Editing a minibinder against a Vibrio ANR family regulator

The target was an ANR family transcriptional regulator from Vibrio, or possibly one domain of it. The site lay across its helices, where the greasy side chains of V16, I41, W45, V48, F52 and I55 mingled with charged ones such as E19, R20, R49 and R56.

Target sequence: MNSRKKTYLELAQKAVREERRRDWLEAANFWLGASQNAYGINLEWSKVRFDFCCIRYGIRPSTFSTHYFQEKGIRSPFTRF

The 67-residue starting binder: DEKEEEDLFYLYKKQAALLLKAIANGDGKEVVFGYEYFIEDEKYFKNPSKKKIVKMLIKEVDKLLKQ

Computed backbone of the complex, before any changes:
């Protein structure tokens, strides 16, 4: 419980840093990671920030994984959808 | 673009509701980690009536955080 909250805060802080650098794609990636360690209000918050960052980058949130892994040159097991 | 601003406005209202709920529960800044974003996101709204609503939401959140 406390370990997951600490992980959430760490990833959210990294997402903030990337938003301020205007790296919206990387910020969305960190918000997605934060959401995987979140409950309740933090879960809803991180998902909204993820959507916000995707829209700022110019993609639909549903296509995030495809764009992210293409941009980084990394094969994504999640792009099969 | 007008569609982007509308989408961002919807998300902004959702964030405001979440932040107000967190403050009411005593979970404010620490739990949601986002009050600074709430304020800084104002710059993305150009439509005058949306901007007015955004400024009003910021004042309400700020008021509750002070008491």

The binder's first helix ran along target residues I41 to R56, while its second reached V16, R20 and R49. A script chose the edits, applying each set to the incumbent, the best design so far. All structures and binding outcomes here were computed, and none was measured.

1. With Y37S/E40I, predicted binding improved over the starting design. The binder's Y37 had leaned on target V16 and R49 and hydrogen-bonded to the V16 backbone; the much smaller serine bonded to target E19 instead. I40 gave up a salt bridge to target R20 and only grazed it. Serine may have fitted this polar spot better, though neither edit was tested alone. The variant became the incumbent.

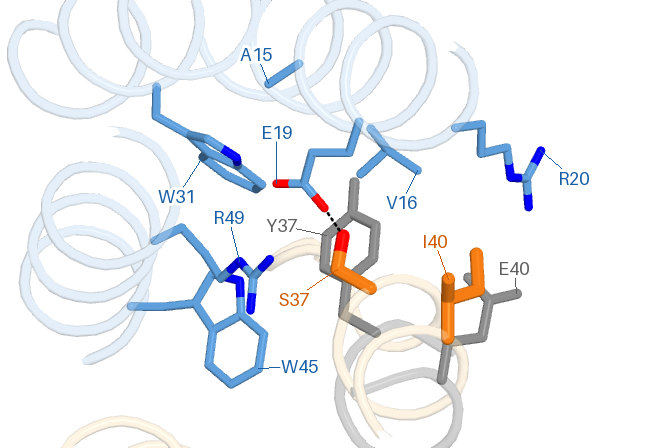
Y37S and E40I near target V16, E19, R20 and R49, with old side chains gray, new ones orange and target residues blue. Here and below, any dashes link polar atoms that lie close in one sampled model; only those that persist from model to model count as bonds in the text.

2. The E4D/L11M/K21R/F33K variant seemed, by prediction, to bind far less strongly than the incumbent. The shorter D4 hardly reached target I55, M11 traded target V48 for I55, and K33 made only glancing contact. R21 left target I41 for a salt bridge with E44. Loosening these hydrophobic contacts probably cost more than the new charge pair returned.

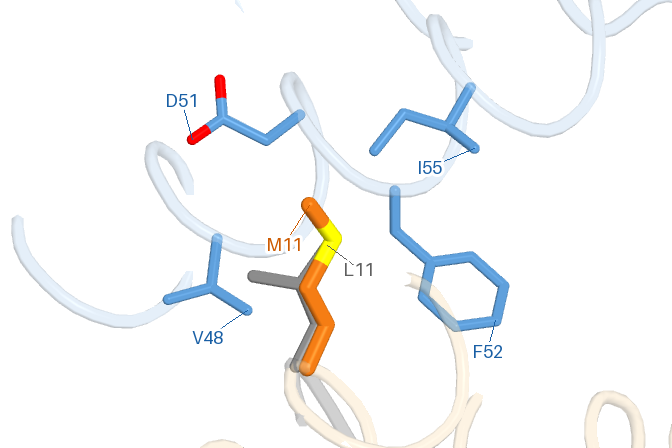
L11M beside target V48, D51, F52 and I55.

3. For E4Y/V32N/F33D/E36W, predicted binding went down. Y4 still rested on target I55, and position 32 stayed out of the interface. W36 lay against target R20 in place of a salt bridge, while D33 brushed target L9, Q13 and V16. An acid beside that largely nonpolar patch was a plausible liability.

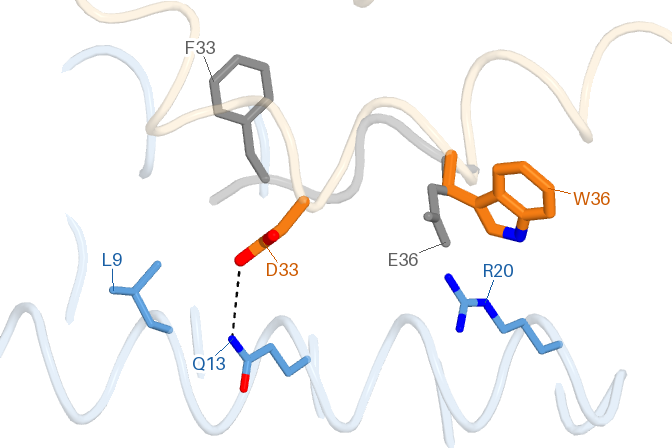
F33D and E36W near target L9, Q13 and R20, with the old binder laid onto the new pose.

4. With F33L/D41S, computed binding deteriorated relative to the incumbent. L33 settled against target Q13, where the phenylalanine had made little contact with anything. S41 kept target F52 but reduced the salt bridge with R49 to a hydrogen bond, and binder S37 lost its bond to target E19. The thinner polar network may have outweighed the new contact.

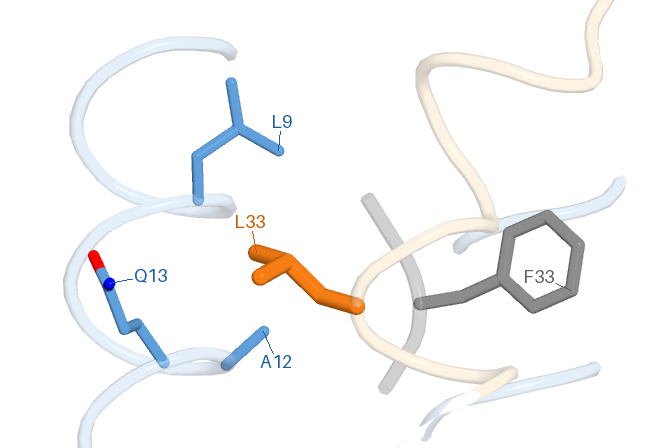
F33L near target L9, A12 and Q13, with the old binder laid onto the new pose.

5. The S37N/D41E variant appeared in the model to bind less strongly than the incumbent. N37 still hydrogen-bonded to target E19, and E41 kept both the R49 salt bridge and the F52 contact. However, the longer acid also came near the negative charge of target E19, so repulsion or crowding may have been responsible.

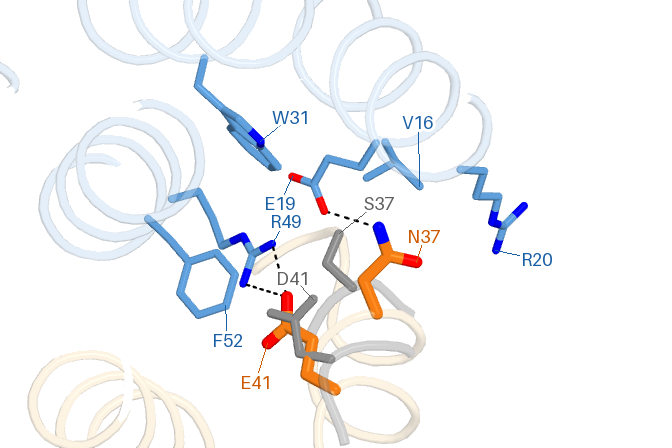
D41E and S37N near target E19, R49 and F52.

6. For K3Q/K21E/D27M, predicted binding went up. Position 3 stayed clear of the target, and E21 touched target I41 as the lysine had. In the binder's loop, M27 reached I41 too, which the aspartate had not, plausibly giving that greasy side chain better cover. Binder K29 and E30 also gained contact with target L9. All three edits were carried forward.

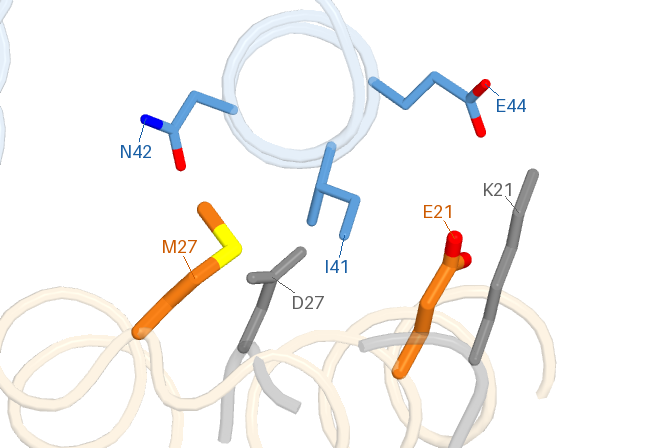
K21E and D27M near target I41, N42 and E44.

7. With L8A/A22D/K43P/F45Y, predicted binding deteriorated sharply, and the binder could not be placed reliably. Its L8 had covered target F52 and I55, a job alanine was probably too small for. P43 put a helix breaker into the second helix, and D22 added charge near target I41. With no trustworthy structure, these remained suspects only.

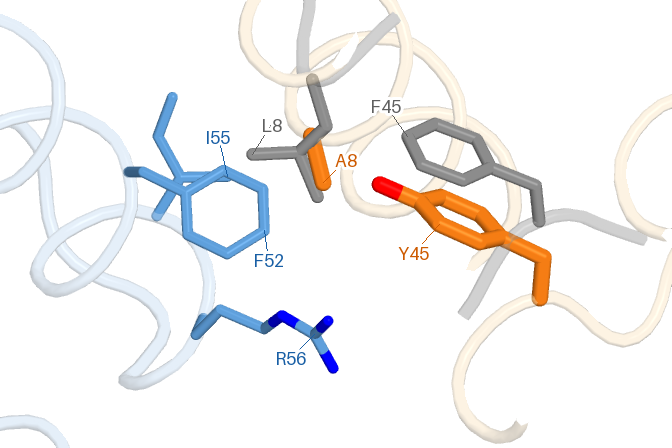
L8A and F45Y with target F52, I55 and R56.

8. The Q15N/D41M/F45M variant was predicted to bind much less strongly than the incumbent. N15 kept a hydrogen bond to target R49 and contact with W45, but no longer reached V48. M45 lost a faint touch on target F52. M41 lay against target R49 and F52 but could offer the arginine neither a charge nor a good hydrogen bond, a likely cost.

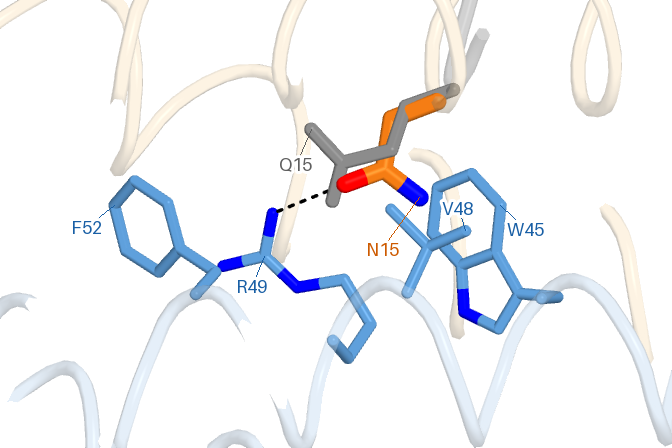
Q15N beside target W45, V48, R49 and F52.

9. For L8P/F33M/Y44H, computed binding fell a long way. P8 held on to target I55 but lost F52, and M33 kept target Q13 but lost L9. H44 added a hydrogen bond to target R56, to no net benefit. Proline may have both distorted the first helix and removed a useful hydrophobic contact.

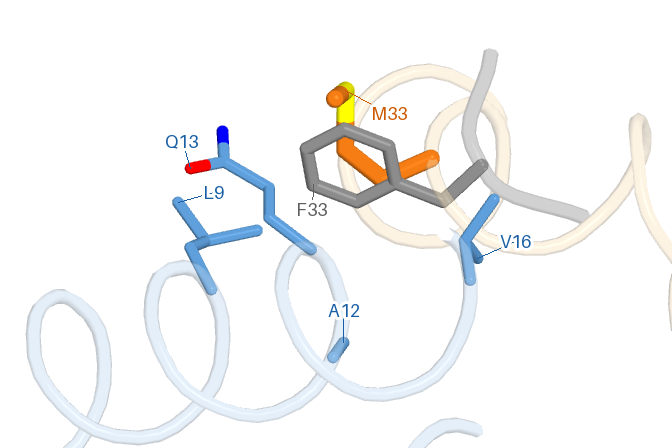
F33M near target L9, A12, Q13 and V16.

10. With L18T/E30P/G34H/F45Y, predicted binding deteriorated severely, leaving no dependable model of the complex. Binder L18 had rested on target E44 and W45, and E30 had formed a salt bridge with target K5 and a hydrogen bond with N42. Threonine offered less greasy surface, proline could make neither bond, and histidine may have crowded target W45 where glycine had fitted.

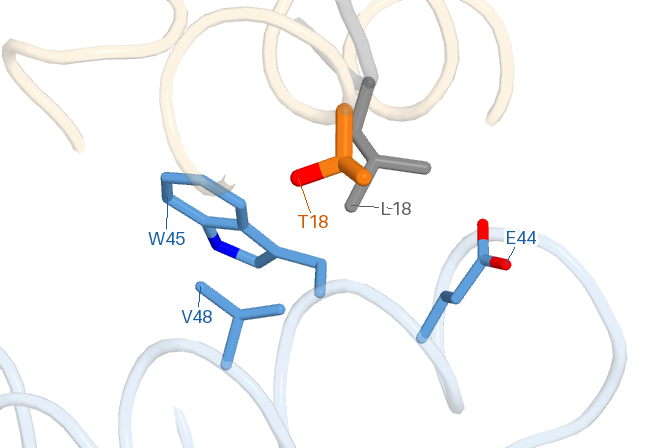
L18T with target E44, W45 and V48.

11. The K14M/F33Y/S37W variant seemed, by prediction, to bind far more weakly than the incumbent. M14 loosened its hold on target V48, while Y33 added a hydrogen bond to target Q13. W37 lost the bond to target E19 and skimmed its neighbours without settling on any, suggesting that tryptophan was too bulky there.

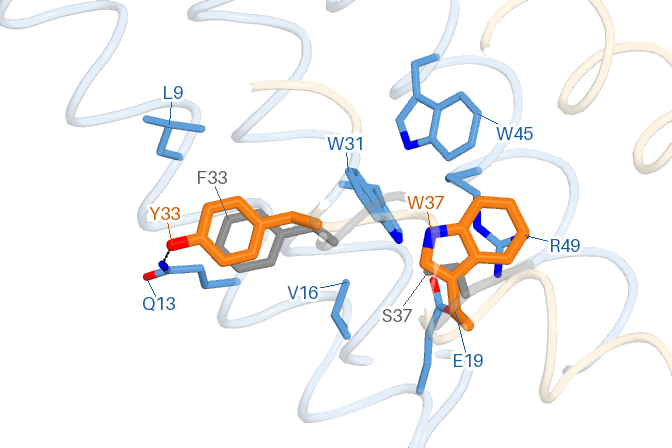
S37W and F33Y near target Q13, V16, E19, W45 and R49.

12. For Q15G/F33L/F38L/Y44F, predicted binding rose, and the variant became the incumbent. L33 nestled against target A12, Q13 and V16, L38 brushed target W45, and F44 stayed on target R56. G15 surrendered the hydrogen bond to target R49, yet binder Y12, L19 and N25 gained contact with target F52, W45 and I41, respectively. Smaller side chains may have let the helices seat better. F33L could not claim the credit alone, having also appeared in unsuccessful variant 4.

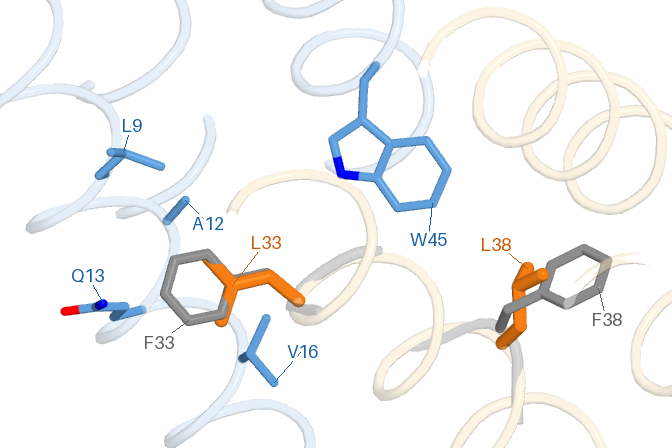
F33L and F38L near target A12, Q13, V16 and W45.

13. With S37G/D41L, modelled binding deteriorated greatly. G37 had no side chain to hydrogen-bond with target E19. L41 stayed against target R49 and F52 and removed the like charge near E19, but forfeited the salt bridge. Leaving both charged target residues without these polar partners was the likely problem.

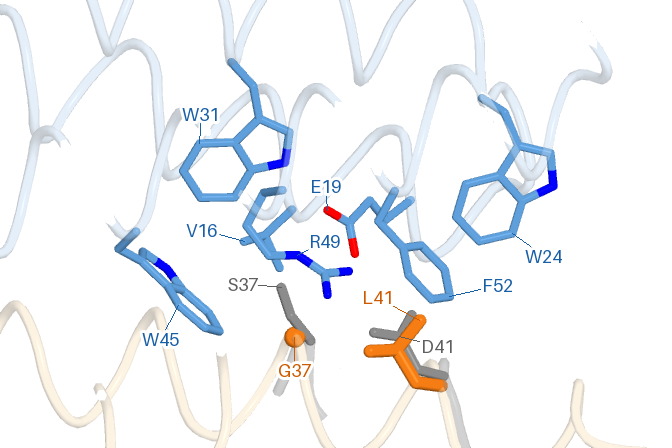
D41L and S37G near target E19, R49 and F52.

14. The L19V/K29N/E36K variant was predicted to bind about as strongly as the incumbent, and was not kept. V19 still touched target W45, and N29 still touched target L9. K36 remained on target V16 but turned the salt bridge with R20 into a meeting of like charges. That bridge apparently mattered little, unless other changes offset its loss.

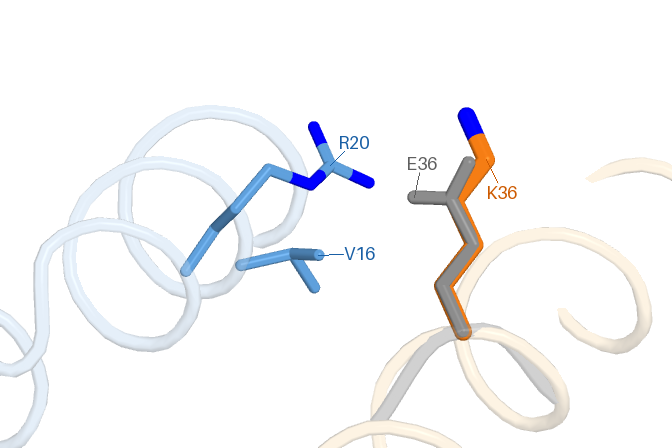
E36K beside target V16 and R20.

15. For L8F/E36A/S37K, predicted binding dropped steeply, and no convincing placement emerged. Phenylalanine may have been too large for the spot L8 filled among target F52, I55 and R56. A36 removed the side chain that reached target V16 and R20, while K37 put a long, positive group near target R49. Their separate effects could not be told apart.

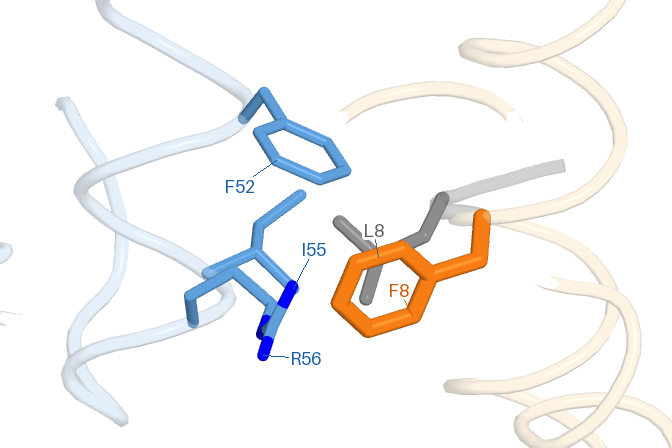
L8F with target F52, I55 and R56.

16. With Q3E/Y12F/L19F/D41S, computed binding deteriorated heavily. Position 3 remained outside the interface, F12 lost target F52, and F19 lost target W45. S41 again replaced the salt bridge to target R49 with a hydrogen bond, and binder S37 again lost its bond to target E19. Several small losses may have added up.

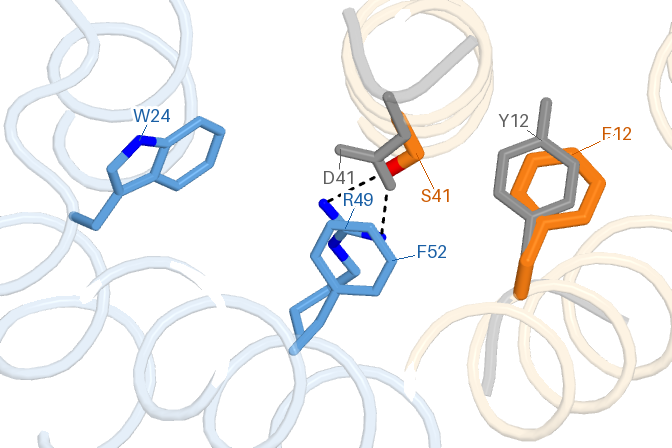
D41S and Y12F near target W24, R49 and F52.

17. The E6K/Y12F/E21K/D41S variant appeared in the model to bind about as strongly as the incumbent, which stayed in place. K6 made no lasting contact, and K21 kept target I41. F12 and S41 behaved as in variant 16, so that pair was tolerable in this setting. Here the binder kept L19 on target W45 and S37 bonded to target E19, hinting that L19F or the lost bond had hurt before.

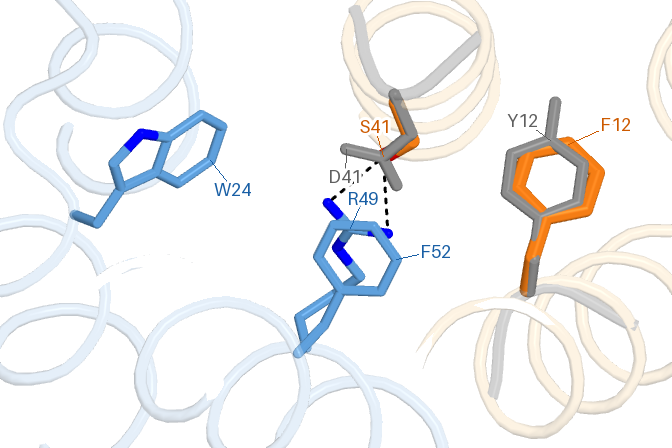
D41S and Y12F near target W24, R49 and F52.

The best design overall was variant 12, which also carried the edits of variants 1 and 6. It was predicted to bind far better than the starting design, with a confidently modelled interface.

Final sequence: DEQEEEDLFYLYKKGAALLLEAIANGMGKEVVLGYESLIIDEKFFKNPSKKKIVKMLIKEVDKLLKQ

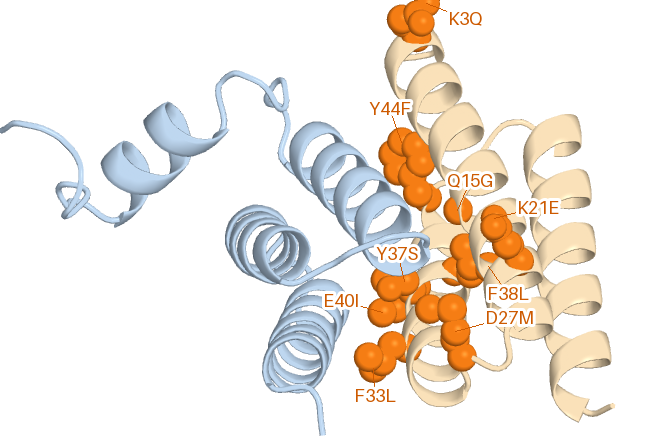
The final complex, with the target pale blue, the binder pale orange and side chains that differ from the start shown as orange spheres.

Since edits always came in groups, the lessons were tendencies. Along the binder's first helix, the predictions favored medium-sized hydrophobic side chains: L8 and L11 over target V48, F52 and I55, and L18 with leucine or valine at 19 against target W45. Glycine at 15 and methionine at 27, the latter covering target I41, both belonged to improved designs.

On the second helix, they favored leucine at 33 against target A12, Q13 and V16, a small hydrogen-bonding serine at 37 for target E19, and a short polar residue at 41 for target R49, preferably aspartate and sometimes serine. E30 paired with target K5 and N42, and an aromatic ring at 44 lay on target R56. The charges at binder positions 21 and 36 looked negotiable. The predictions argued against prolines in the helices, replacing L8, bulky side chains at 37, charges at 33, and greasy residues at 41.